Side-chain changes in a minibinder against nucleoside 2-deoxyribosyltransferase

The starting design was a 94-residue minibinder modelled with three helices and a tail lying against nucleoside 2-deoxyribosyltransferase from Pseudomonadota, on a largely helical surface. All structures and binding effects described here were computed and would need confirming by experiment.

Target sequence: MRRIYLAGPMTGLPQLNFPAFHAEAARLRALGYDVVNPAELNPNPNTSWQTCMRVDIRELVTCDAVAMLPGWTSSHGATLEHACAVQCGMEVVLASNILSPRQELGAERAEVCHA

Starting binder sequence: PISLILRLISLVLDPDSDDEEIDRLLSRLYRRFRRIYRAIRREAEDIIEDGDYSEEEQEEIFLSIARRRFGYFDFFDDDDDDDDDDDDFYYYYR

The binder's first helix lay against target Ile57, Val61 and Ala83, its second ran from Arg54 past Trp49 to Thr79, and its third covered Trp72 and Leu94. Each step altered the template, the best design so far, and was compared with it.

After Glu60→Phe, in the third helix, the modelled interface was plausibly as stable as before. The ring kept the packing on target Leu94 but could not reproduce glutamate's hydrogen bond to Asn97, which suggested that this bond was dispensable.

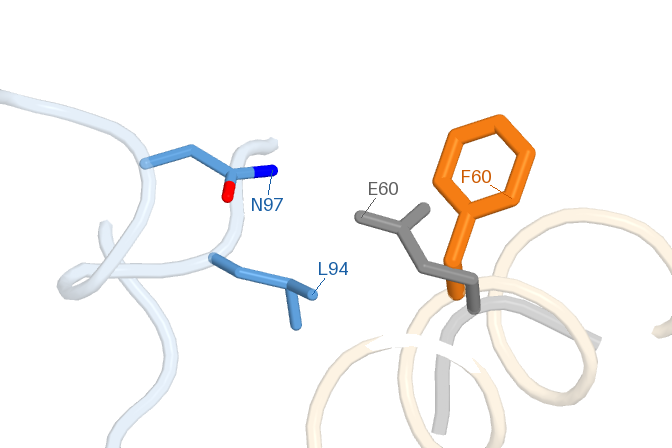
Glu60→Phe beside target Leu94 and Asn97, with the old side chain gray, the new one orange and target residues blue. Here and below, any dashes link polar atoms that lie close in one sampled model; the discussion ignores those that don't recur across predictions.

With Ile5→Lys in the first helix, the binder was predicted to bind more loosely. Isoleucine had rested on target Ala83, Cys84 and Gln87, whereas the variant could not be placed reliably. A charge probably suited this mostly nonpolar patch poorly.

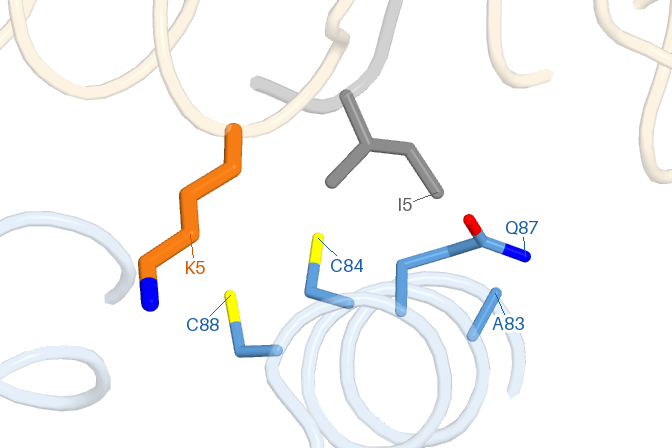
Ile5→Lys laid onto the earlier pose, near target Ala83, Cys84, Gln87 and Cys88.

The Leu13→Ile variant's computed affinity seemed the same as the template's. Leucine had packed on target Val61 from the first helix, and its isomer only grazed that residue, so a close fit here appeared unnecessary.

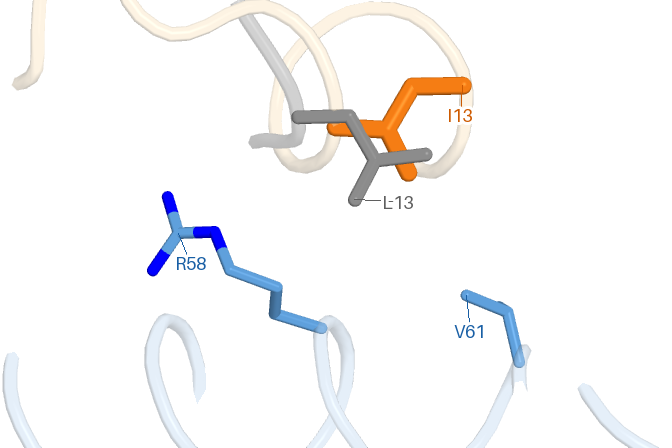
Leu13→Ile near target Arg58 and Val61.

I read Arg41→His, in the second helix, as making no difference to predicted binding. Arginine had scarcely reached target Thr73, while histidine packed on it and hydrogen-bonded to its backbone. The contacts did not explain why this brought no gain.

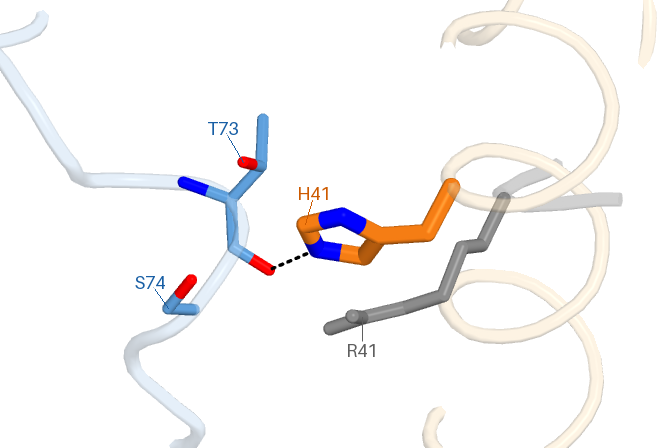
Arg41→His beside target Thr73 and Ser74.

The expected effect of Phe75→Leu was neither stronger nor weaker binding. The smaller side chain lost the ring's contact with target Gln87, implying that this loop position contributed little.

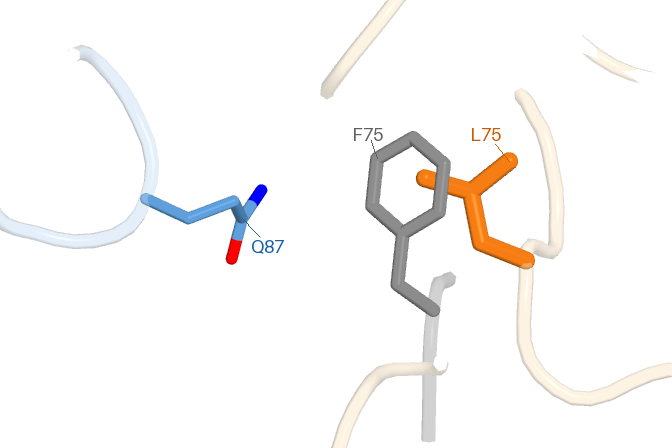
Phe75→Leu near target Gln87.

Following Glu60→Leu and Arg94→Leu together, predicted binding was essentially unaltered. Position 60 again kept its packing on target Leu94 and lost the bond to Asn97. The binder's terminal arginine had packed on target Met10 and Cys52 and hydrogen-bonded to Thr11, Asn42 and Ser75. Its replacement made no lasting contact, so the tail seemed a doubtful anchor.

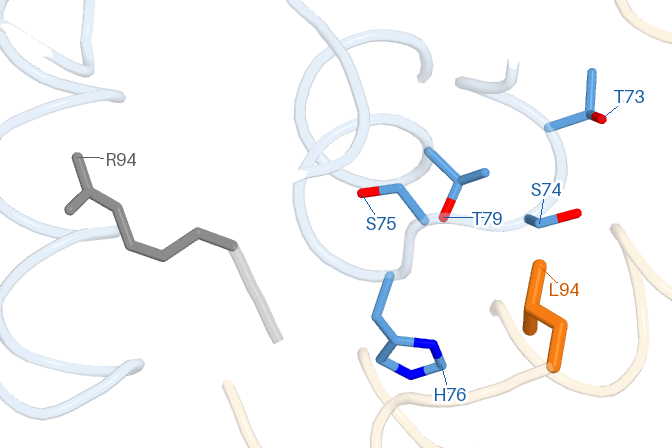
Arg94→Leu, with the old binder laid onto the new pose, near target Thr73, His76 and Thr79.

After Leu26→Val, Arg41→Lys and Arg94→Met, the computed interface appeared about as stable as the template's. In the second helix, the shorter valine kept target Trp49 and Met53 but lost Gln50, and lysine lost the faint touch on Thr73. Methionine settled on target His76. The binder also shifted, its first helix exchanging target Ile57 and Val61 for Leu80 and Cys84, perhaps an even trade.

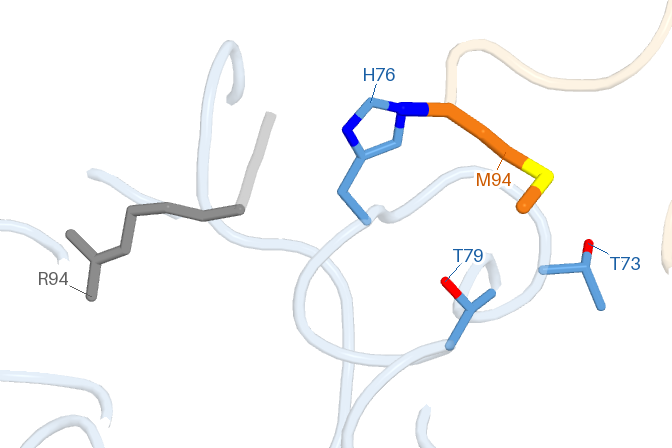
Arg94→Met, with the old binder laid onto the new pose, near target Thr73, His76 and Thr79.

Given Ile5→Leu and Leu63→Met, the binder was expected to bind as before. Leucine preserved position 5's contacts with target Ala83, Cys84 and Gln87, consistent with a preference for nonpolar side chains there. In the third helix, methionine reached beyond target Trp72 to Met68, Val92, Val93 and Leu94, but the wider contact came with no evident benefit.

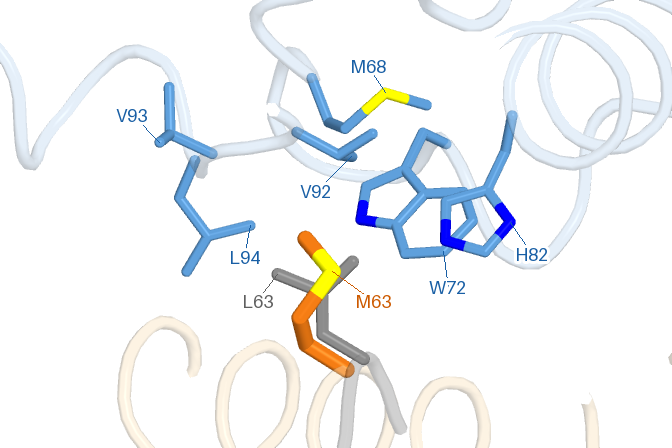
Leu63→Met among target Met68, Trp72, Val92, Val93 and Leu94.

For Leu13→Ile combined with Asp19→Glu, modelled affinity seemed unchanged. Isoleucine now only brushed target Arg58 instead of packing on Val61. In the second helix, glutamate retained aspartate's packing and salt bridge with target Arg54, so either acid apparently served.

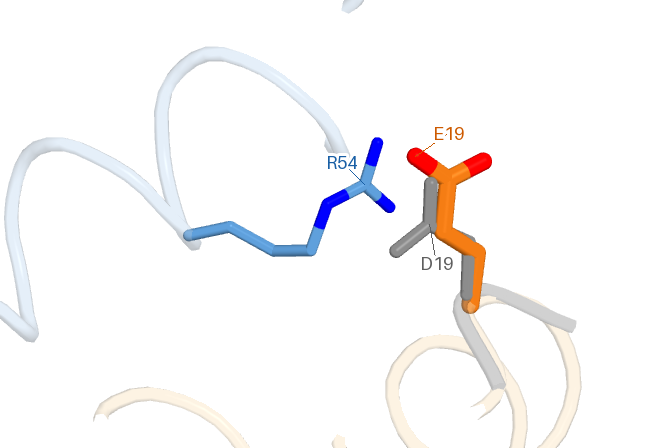
Asp19→Glu beside target Arg54.

I took Phe33→Trp, Tyr92→Phe and Arg94→Tyr to be jointly neutral for predicted binding. In the second helix, tryptophan traded phenylalanine's packing on target Leu80 and Ala83 for packing and a hydrogen bond at Thr79. Both tail positions disengaged, with position 92 leaving target Trp49.

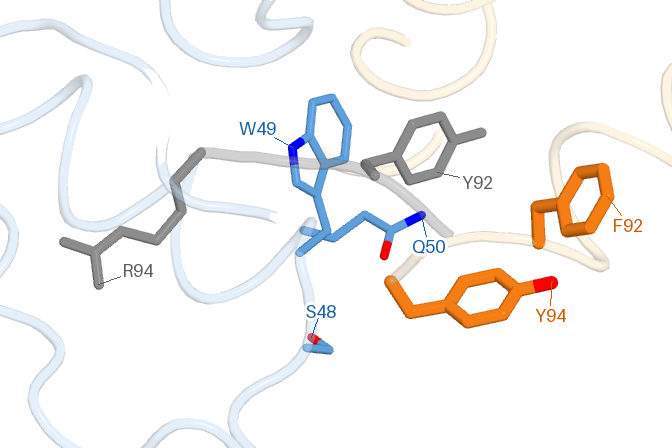
Arg94→Tyr and Tyr92→Phe, with the old binder laid onto the new pose, near target Ser48, Trp49 and Gln50.

The likely effect of Leu8→Ala with Arg94→Pro was weaker computed binding. No dependable pose emerged. Alanine removed most of a first-helix side chain that had packed on target Ile57, while proline constrained the end of the tail. Earlier tolerance at position 94 cast suspicion on the alanine, although proline's unusual backbone left the cause open.

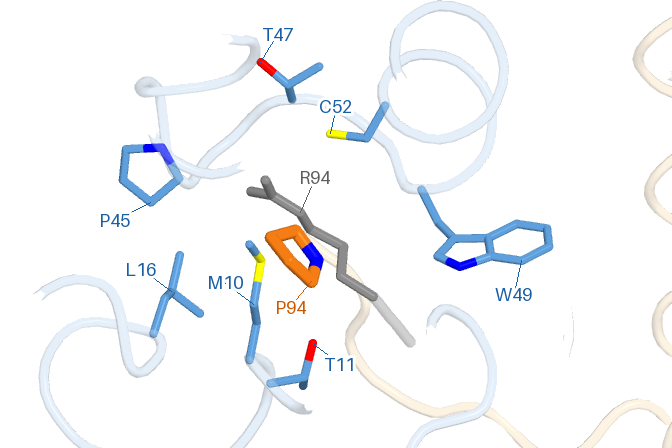
Arg94→Pro laid onto the earlier pose, near target Met10, Thr11, Trp49 and Cys52.

Following Phe33→Gln, predicted binding was enhanced, and this variant became the template. Glutamine gave up target Ala83 but kept Leu80, packed on Thr79, and hydrogen-bonded to both Thr79 and the His76 backbone. Tryptophan had also bonded to Thr79, in a variant that gained nothing, so the advantage may have come from a slimmer, flexible side chain fitting along this target helix.

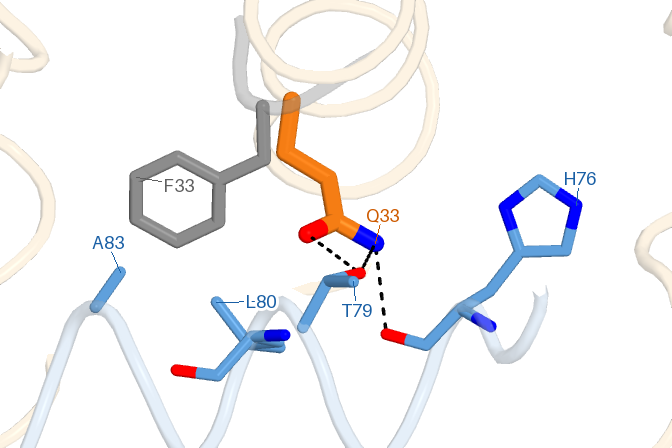
Phe33→Gln beside target His76, Thr79, Leu80 and Ala83.

After Asp19→Arg and Phe62→Gln, the modelled interface was much less stable. Arginine put a positive charge where an acid had paired with target Arg54, and it merely skimmed Trp49 and Gln50. In the third helix, glutamine lost the ring's packing on target Trp72 and Thr73. The binder shifted, and its Leu8 and Val12 lost contacts. Charge repulsion, lost packing or both could have been responsible.

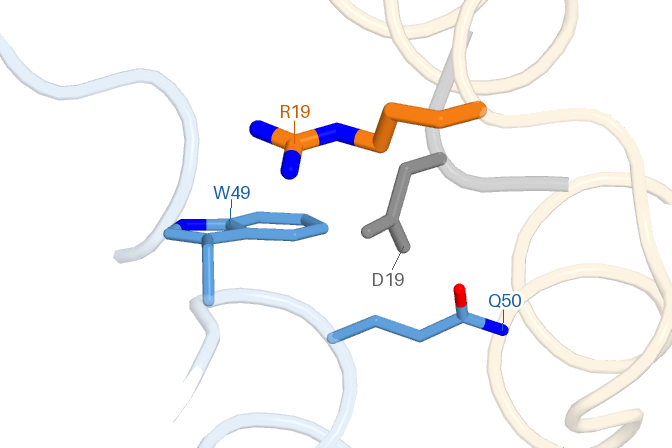
Asp19→Arg, with the old binder laid onto the new pose, near target Trp49 and Gln50.

Once Ser3→Asn, Ala66→Val and Arg94→Val were introduced, the binder was predicted to hold the target more loosely. Position 3, in the opening loop, still only grazed target Gln87, and position 94 had no persistent contact in either template or variant. Valine at 66, in the third helix, pressed on target His82, which alanine had hardly reached. Binder Tyr37 lost its packing on His82, and Gln33 its packing on Thr79, suggesting crowding, though no change was tested alone.

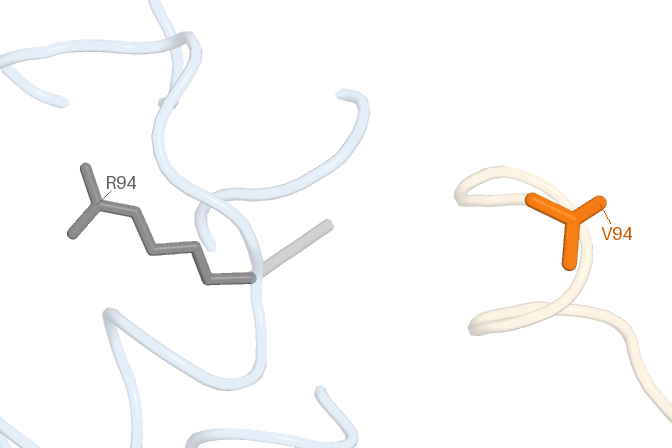
Arg94→Val, with the old binder laid onto the new pose and no target residue close enough to draw.

With Val12→Trp and Asp23→Leu, computed affinity appeared to match the template's. In the first helix, tryptophan kept target Ile57 and exchanged Arg58 for Met53 and Leu80. In the second, leucine forfeited the salt bridge to target Arg54 and most of its contact with Gln50. New hydrogen bonds to Arg54 from binder Asp14 and Ser17 may have compensated.

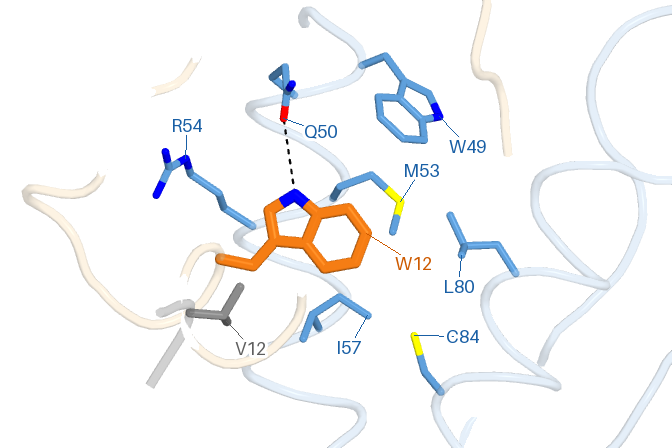
Val12→Trp among target Met53, Arg54, Ile57 and Leu80.

I counted Gln33→Met with Arg67→Asn as a gain in predicted binding, and both were carried into the template. Methionine, also slim and flexible, gave up glutamine's hydrogen bonds and packed on target Leu80 and Ala83. In the third helix, asparagine hydrogen-bonded to target His82, whereas arginine had only brushed Val92. The credit could not be divided, but polar bonds at position 33 were evidently not essential.

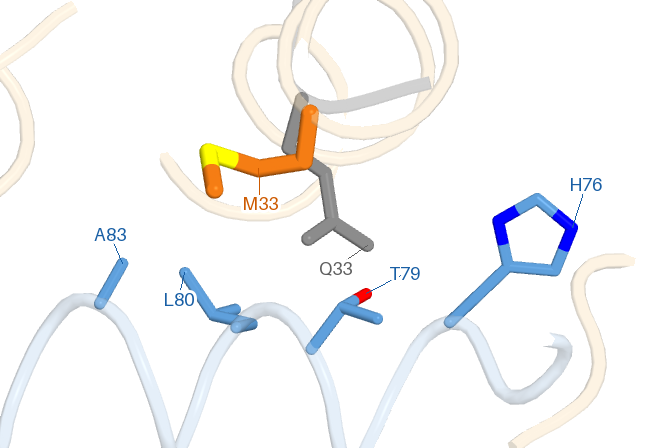
Gln33→Met beside target His76, Thr79, Leu80 and Ala83.

The expected effect of Tyr30→Ser with Glu59→Met was far weaker binding. The variant had no trustworthy pose. In the second helix, tyrosine had packed on target Trp49 and His76 and hydrogen-bonded to the latter, and serine was probably too small to fill that space. The replaced glutamate had lain on target Leu94 from the third helix, and its loss may also have mattered.

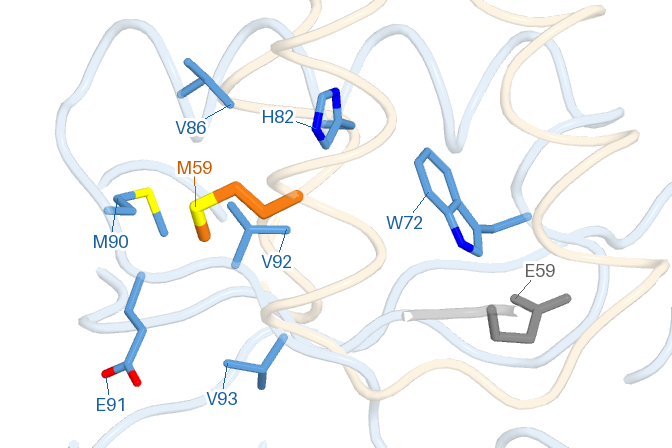
Glu59→Met laid onto the earlier pose, near target Trp72, His82, Val92 and Val93.

Following Val12→Leu, Tyr30→Met and Tyr37→Lys, predicted binding improved, and all three were retained. Leucine added packing on target Arg54 and a backbone hydrogen bond to Arg58 to valine's contacts with Ile57 and Arg58. Methionine lost tyrosine's hydrogen bond but covered target Trp49, His76 and Leu80, suggesting that bulk mattered more than the hydroxyl. Further along the second helix, lysine relinquished target Trp72, His82 and a bond to the Thr79 backbone, but still packed on Thr79 and now hydrogen-bonded to His76. No single change could be credited.

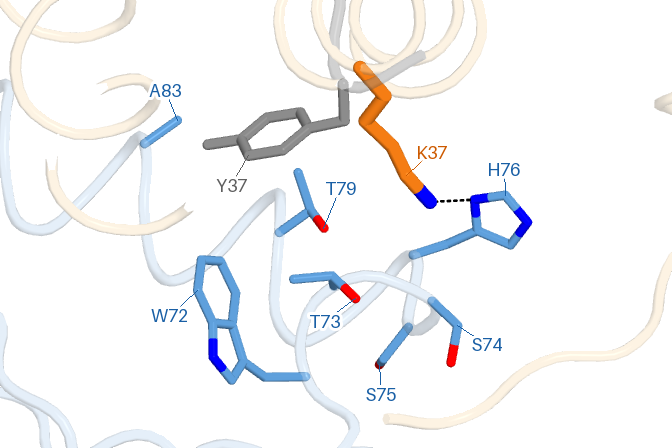
Tyr37→Lys near target Trp72, His76 and Thr79.

This variant was the best overall, with a confidently modelled interface and far better predicted binding than the start. It differed by Val12→Leu, Tyr30→Met, Phe33→Met, Tyr37→Lys and Arg67→Asn.

Final binder sequence: PISLILRLISLLLDPDSDDEEIDRLLSRLMRRMRRIKRAIRREAEDIIEDGDYSEEEQEEIFLSIANRRFGYFDFFDDDDDDDDDDDDFYYYYR

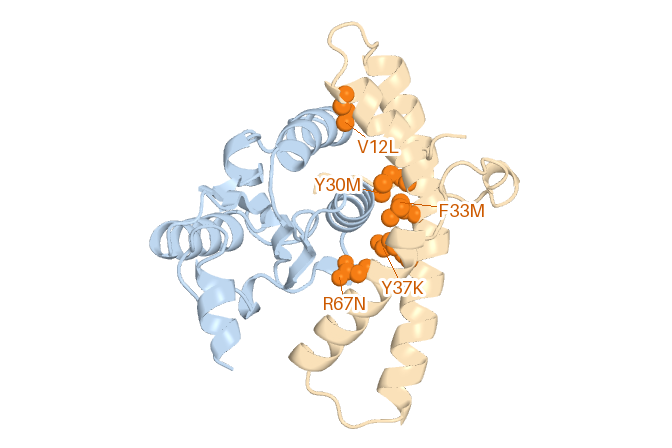
The final complex, with the target pale blue, the binder pale orange and side chains that differ from the start as orange spheres.

Taken together, the predictions favored long, flexible side chains along the target helix running from His76 to Ala83: methionine at binder position 30, methionine or glutamine at 33, and lysine at 37, with asparagine at 67 bonding to target His82. They also favored isoleucine or leucine at 5 against target Ala83 and Cys84, leucine at 12 against Ile57 and Arg58, an acid at 19 facing Arg54, and retention of binder Phe62 on target Trp72. Most of these preferences rested on combined changes, and binder positions 13, 41, 60, 75 and mostly 94 tolerated the replacements tried.

The clearest thing to avoid was lysine at position 5. Small residues at 8 or 30, arginine at 19, glutamine at 62, methionine at 59, valine at 66, asparagine at 3 and proline or valine at 94 appeared only in combinations predicted to bind less well, and so remained suspect.